# Antibody Fv designs against a DUF2969 domain-containing protein

The target was a DUF2969 domain-containing protein from Enterococcaceae.

Target sequence: MKKNKPVEVEIKEVNGHDELLIGKKVIGKVAKTADEKFQVETTDGILGVFKSQDDAYEEVLKHWNLNN

Starting Fv, numbered sequentially along each chain: VH: QVQLQQPGAELVMPGASVKLSCKASGYNIADYSTHWVKQRPGEGLEWIGEIYPISGNTNDNQKFKGKATLTVDKSSSTAYMQLSSLTSEDSAVYYCARETLFPDLGYYLEYWGQGTSVTVSS VL: DIQMTQSPSSLSASLGGKVTITCKASQDVDDYLAWYQHKPGKGPRLLIHYADNLQPGIPSRFSGSGSGRDYSFSISNLEPVDIATYYCLQALSPMTFGAGTKLELK

Here is the predicted structure of the unmutated complex.
Amino acid sequence: MKKNKPVEVEIKEVNGHDELLIGKKVIGKVAKTADEKFQVETTDGILGVFKSQDDAYEEVLKHWNLNN
Amino acid sequence: QVQLQQPGAELVMPGASVKLSCKASGYNIADYSTHWVKQRPGEGLEWIGEIYPISGNTNDNQKFKGKATLTVDKSSSTAYMQLSSLTSEDSAVYYCARETLFPDLGYYLEYWGQGTSVTVSS
Amino acid sequence: DIQMTQSPSSLSASLGGKVTITCKASQDVDDYLAWYQHKPGKGPRLLIHYADNLQPGIPSRFSGSGSGRDYSFSISNLEPVDIATYYCLQALSPMTFGAGTKLELK
Repeated sequence: MKKNKPVEVEIKEVNGHDELLIGKKVIGKVAKTADEKFQVETTDGILGVFKSQDDAYEEVLKHWNLNN
Repeated sequence: QVQLQQPGAELVMPGASVKLSCKASGYNIADYSTHWVKQRPGEGLEWIGEIYPISGNTNDNQKFKGKATLTVDKSSSTAYMQLSSLTSEDSAVYYCARETLFPDLGYYLEYWGQGTSVTVSS
Repeated sequence: DIQMTQSPSSLSASLGGKVTITCKASQDVDDYLAWYQHKPGKGPRLLIHYADNLQPGIPSRFSGSGSGRDYSFSISNLEPVDIATYYCLQALSPMTFGAGTKLELK
């Protein structure tokens, strides 16, 4: 595993969903659509629905890392 | 190119229901949330709500709970809004719109249909 | 809900002139603010997002500014094509629009 710099992620509630930010840049959103259903969205649209909020946040960050 | 196609007009009776359509082309409707907006004659724009296309759940303006029901049919790439128990207050133009994430800047309604004019007869 | 107070409700201006429209939010909207142009028979057109970010293809004579609760939108070098109604939208909380500003030419 490469040595890591911590990436500070801010989560902000916007219009009923969570926006994830890195350095004031919105990198995606997570919307709770039902119990154990968390929709993940990025600049590429909806990536999928995940069972936990933590998994959804991780998917946004994973997508950001692969594209940045 | 992204387009949202809406019928131009609907004439309906008081007390009835109407189901308005919004057909998406140039993108897959399952990939983006669809929003609905109302404009009464000579008045401004009013947000009704949005539908999450995978789950079918909605994020609704409380003012429109019980009035508007949002759905999506992924196989036909069409979003719907049903308006119930129609009164003259429901006579308006209704727009559908697709949200877009602007990187760094958030989500905004970028693509809009031309609107459907609903007239509730007396 | 966040109330958006847009002023003026109507404007009359000369070709080549400049107009400024304002929106005041009842609460801080953290720059989650957009400006739309709306012409009869068409859907609204997004001009500016995140308070001051001009959409691709929109002329630079359109601009937005402001922060917190107080936002402004300006059109310089007015052209006949700019005759329309303009709206602000806050997108931080359940979305709400300003009441609109109808722009006419003298």

All structures and binding effects described here were computed, not measured.

## Design 1: heavy Y52F/G106T

Heavy Y52 in CDR-H2 lay against target A31 and T33, while heavy G106 in CDR-H3 grazed target E19 and V26. With Y52F/G106T, the binder's predicted hold on the target loosened. No reliable complex emerged, and the cost of removing the hydroxyl could not be separated from that of enlarging the glycine.

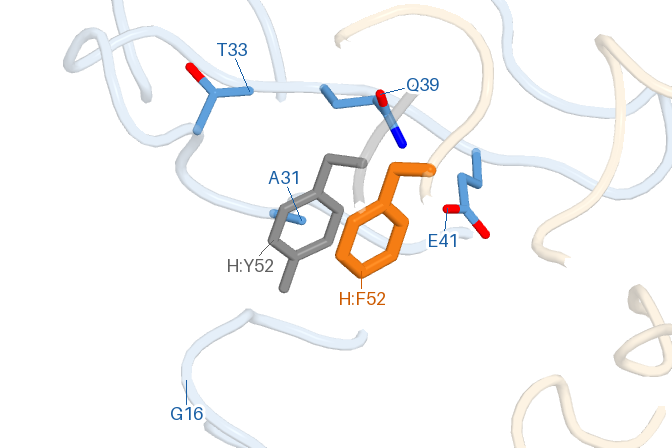
Heavy Y52F, with the old side chain gray, the new one orange, and target A31, T33 and Q39 among the residues in blue. Here and below, any dashes link polar atoms that lie close in one sampled model; the description keeps to bonds found in a majority of the models.

## Design 2: heavy Y52S

This replacement removed the ring that met target A31 and T33. Set against the running best, still the starting Fv, heavy Y52S showed inferior predicted binding. Its placement was uncertain, but serine was probably too short to cover the same surface.

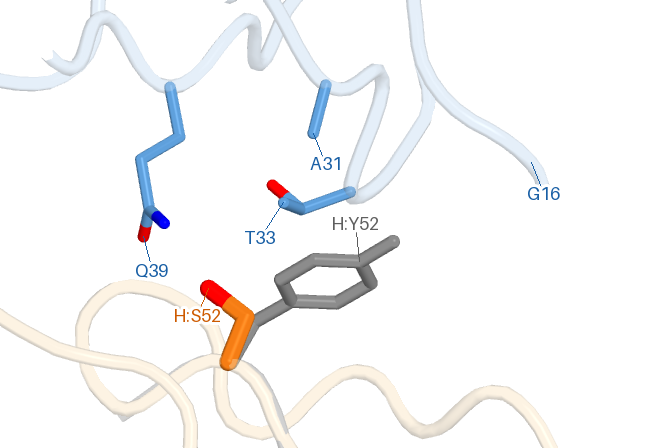
Heavy Y52S, overlaid on the earlier pose, near target A31, T33 and Q39.

## Design 3: heavy S55H

Heavy S55 in CDR-H2 rested on target T33. Replacing it with histidine did not appreciably move predicted binding, and the serine stayed.

The histidine reached target V49, and heavy Y107 gained a hydrogen bond to the backbone of target K29. Meanwhile, target T33 lost its packing with heavy Y52 and its backbone hydrogen bond with heavy N57. These gains and losses may have cancelled.

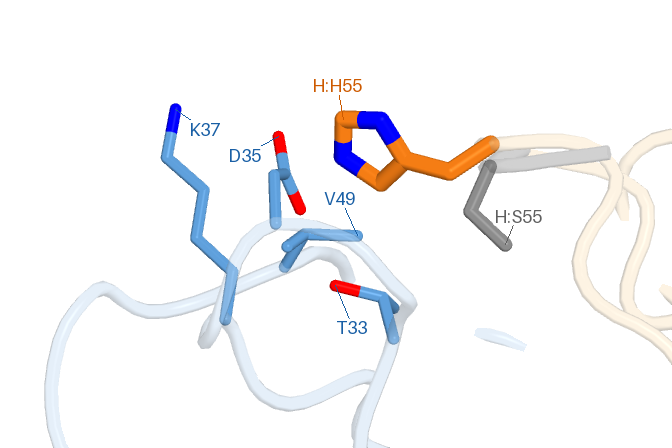
Heavy S55H beside target T33, D35, K37 and V49.

## Design 4: heavy D104N

Heavy D104 in CDR-H3 leaned on target K25 and shared a backbone hydrogen bond with target V26. Predicted binding placed D104N below the running best. The variant had no dependable pose, and the earlier contacts did not explain the drop, since asparagine has a similar shape and the same backbone.

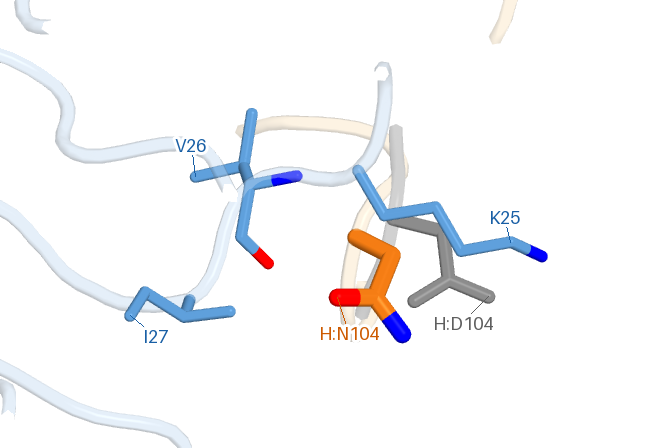
Heavy D104N beside target K25, V26 and I27.

## Design 5: heavy D104G/light A91V

Heavy D104, next to target K25 and V26, became glycine, and light A91 in CDR-L3, which brushed target V14 and N15, became valine. The pair rendered the binder more potent in predicted binding and was carried forward.

Heavy G104 gave up the packing on target K25 but kept the backbone bond to target V26. Light V91 still made only marginal contact. Glycine may have eased the loop's geometry, but neither replacement was tested alone, so neither could take the credit.

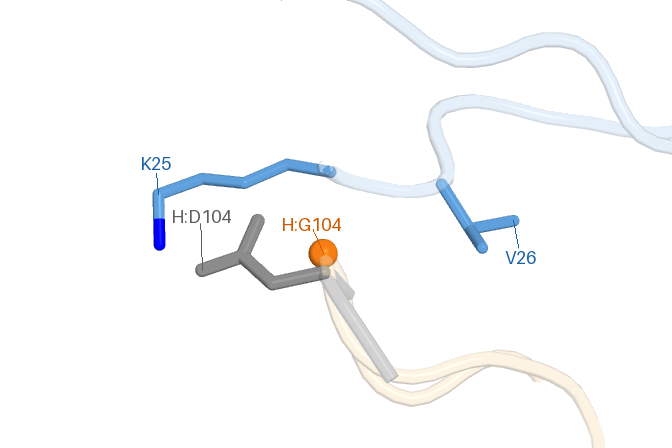
Heavy D104G beside target K25 and V26.

## Design 6: heavy N59S

Heavy N59 in CDR-H2 formed a hydrogen bond to the backbone of target N15. With N59S, predicted binding went sharply down. The complex could not be modelled reliably, but the shorter serine plausibly fell short of that backbone.

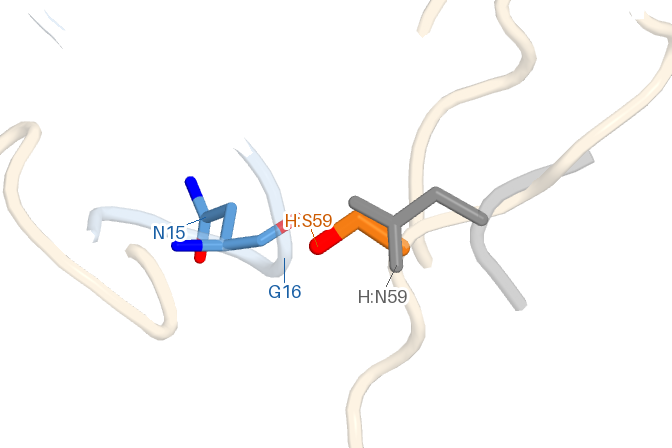
Heavy N59S near target N15 and G16.

## Design 7: light Y32K

Light Y32 in CDR-L1 covered target K12, V14 and E19 and hydrogen-bonded to that glutamate. With Y32K, the predicted hold on the target loosened greatly, and no trustworthy pose was found. Although lysine could in principle pair with target E19, it probably sacrificed the ring's broad packing and brought a like charge near target K12.

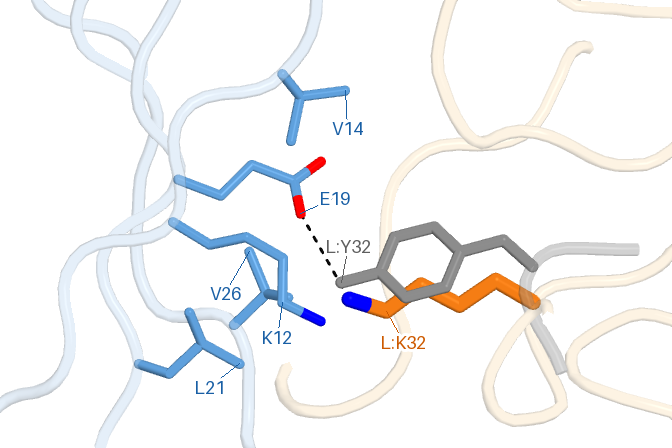
Light Y32K beside target K12, V14 and E19.

## Design 8: light P94L

Light P94 in CDR-L3 only skimmed target N15. Compared with the running best, the P94L variant was far inferior in predicted binding, and its pose was unresolved. So slight a contact did not explain the loss. Proline restricts the backbone and may have held the loop in shape.

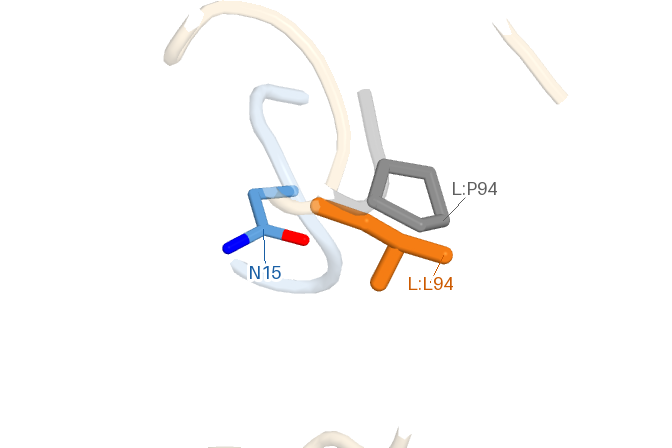
Light P94L, overlaid on the earlier pose, near target N15.

## Design 9: heavy E99K

Heavy E99 in CDR-H3 formed a salt bridge with target K29 but also sat near the like charge of target E41. The reversal E99K was worth a look, because it severely impaired predicted binding. No reliable structure showed why, but trading attraction to target K29 for repulsion likely outweighed any benefit near target E41.

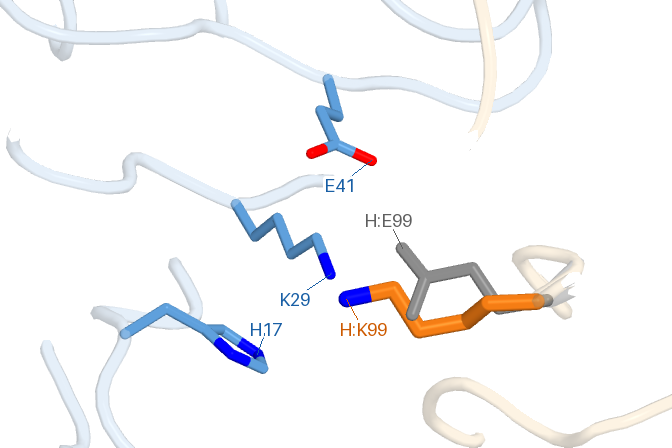
Heavy E99K, overlaid on the earlier pose, near target H17, K29 and E41.

## Design 10: heavy G106V

Heavy G106, in glancing contact with target E19 and V26, was now replaced alone. The prediction put G106V far below the running best, without a credible pose. A branched side chain may have crowded the interface or distorted CDR-H3, which would also fit the threonine in design 1.

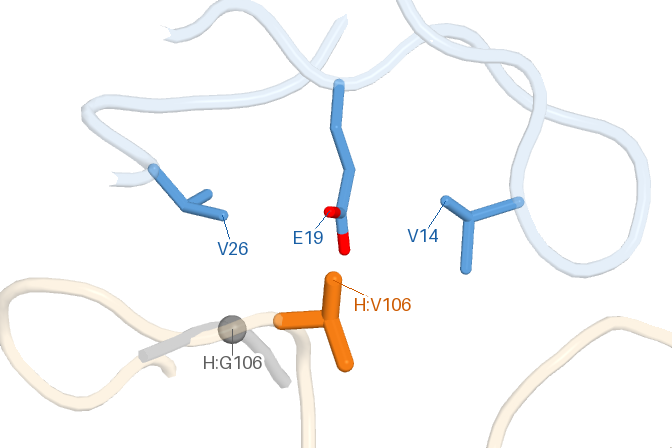
Heavy G106V, overlaid on the earlier pose, near target V14, E19 and V26.

## Design 11: heavy Y107F

Heavy Y107 in CDR-H3 lay against target K29. Y107F rendered the binder much more potent in predicted binding, and this design became the running best.

The phenylalanine contacted target G28 and E41 as well as K29, and heavy S55 gained a hydrogen bond to target T33. Without a hydroxyl to accommodate, the ring probably settled more closely onto the target's strands.

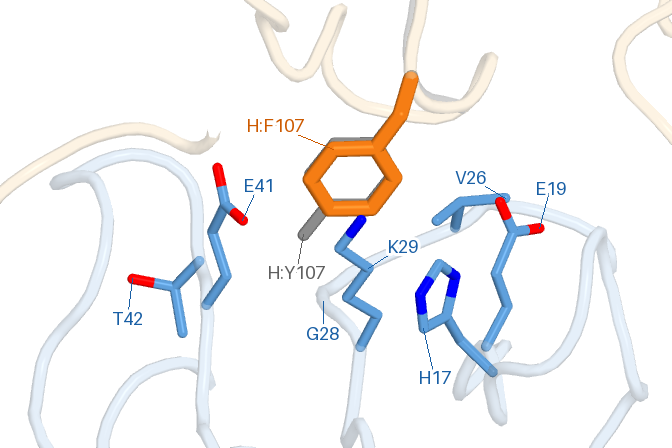
Heavy Y107F beside target G28, K29 and E41.

## Design 12: heavy Y32T

Heavy Y32 in CDR-H1 rested on target G45, a loop residue. With Y32T, predicted binding went down.

The threonine hydrogen-bonded to target E41, and heavy N57 picked up contact with target A34. However, heavy S55 and N57 lost their hydrogen bonds to target T33, and heavy F107 left target G28. The new bond apparently did not repay the missing ring and the disturbance around it.

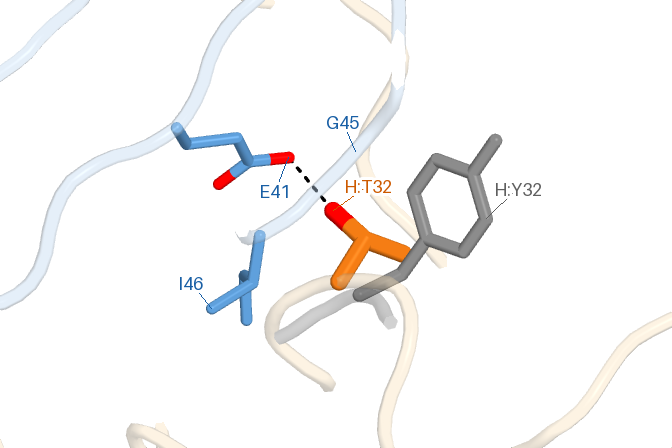
Heavy Y32T beside target E41, G45 and I46.

## Design 13: heavy Y52I

In the running best, heavy Y52 touched target H17, A31, T33 and Q39 and hydrogen-bonded to that histidine. With Y52I, the binder's predicted grip loosened markedly.

The isoleucine retained only target Q39. Heavy E50 met target H17, heavy N57 moved its backbone-directed bond from target T33 to A34, and heavy S55 touched target T33 without bonding. Light Y32 also lost target K12. Hydrophobic bulk seemed a poor substitute for tyrosine's reach and polar tip.

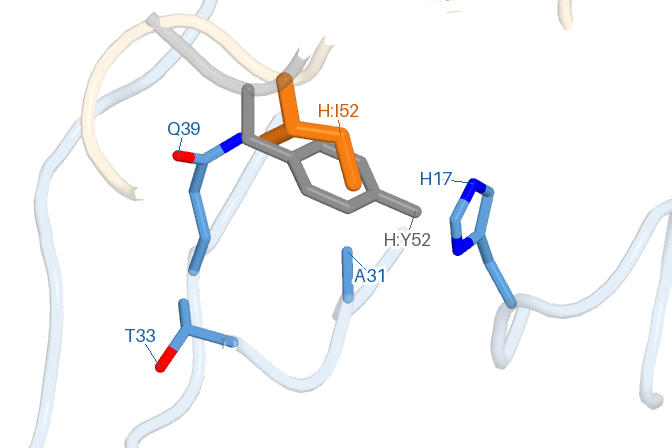
Heavy Y52I beside target H17, A31, T33 and Q39.

## Design 14: heavy L101F

Heavy L101 in CDR-H3 sat against target loop residues T42 and T43. Set against the running best, the L101F variant proved superior in predicted binding and was kept.

The phenylalanine preserved those contacts and extended to target V26, I27 and G28. Its larger, flat side chain likely bridged the loop and the neighbouring strand.

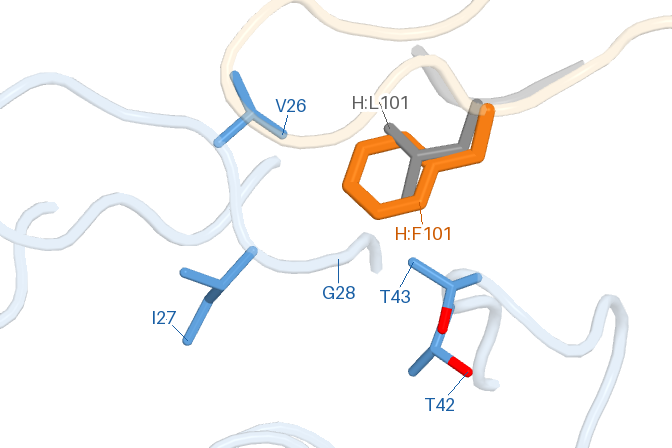
Heavy L101F beside target V26, I27, G28, T42 and T43.

## Design 15: light Y32L

Light Y32 still spanned target K12, V14 and E19, with its hydrogen bond to the glutamate. Y32L impaired predicted binding and was not kept.

The leucine touched only target V14. Together with the lysine result, this suggested that the site favored a broad ring bearing a hydrogen-bonding group over charge or hydrophobicity alone.

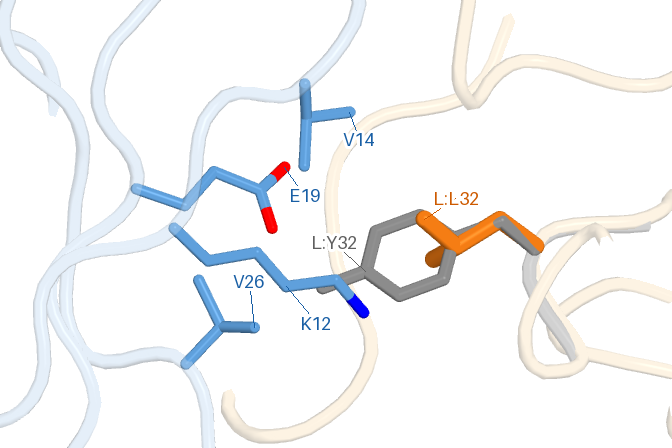
Light Y32L beside target K12, V14, E19 and V26.

## The resulting Fv

The overall best was design 14, carrying heavy L101F/D104G/Y107F and light A91V. Its predicted binding was far better than that of the starting Fv, and its interface was modelled with confidence.

Final sequence: VH: QVQLQQPGAELVMPGASVKLSCKASGYNIADYSTHWVKQRPGEGLEWIGEIYPISGNTNDNQKFKGKATLTVDKSSSTAYMQLSSLTSEDSAVYYCARETFFPGLGFYLEYWGQGTSVTVSS VL: DIQMTQSPSSLSASLGGKVTITCKASQDVDDYLAWYQHKPGKGPRLLIHYADNLQPGIPSRFSGSGSGRDYSFSISNLEPVDIATYYCLQVLSPMTFGAGTKLELK

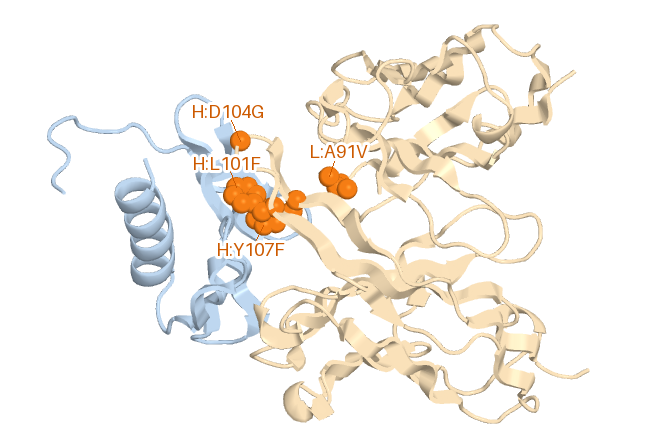
The final complex, with the target pale blue, the binder pale orange and the side chains changed from the start as orange spheres.

## What this target wanted from a binder

The predictions favored phenylalanine at heavy 101 and 107, together covering target V26 to K29 and E41 to T43. Around these rings, they favored an acidic heavy 99 facing target K29 and glycine at heavy 106. Glycine at heavy 104 kept the backbone bond to target V26, though its benefit was seen only alongside light V91.

Outside CDR-H3, tyrosine was preferred at heavy 32, heavy 52 and light 32, asparagine at heavy 59 for the backbone of target N15, and proline at light 94. The modelled interface also included heavy D31, P53 and I54 around target I46, and a salt bridge from light D30 to target K12, although these positions were never varied.

The predictions argued against swapping those tyrosines for nonaromatic residues, shortening heavy 59, reversing the charge at heavy 99, or putting branched side chains at heavy 106 or light 94. New contacts accompanied better predicted binding when existing ones survived, but not when the CDR-H2 hydrogen bonds to target T33 were lost.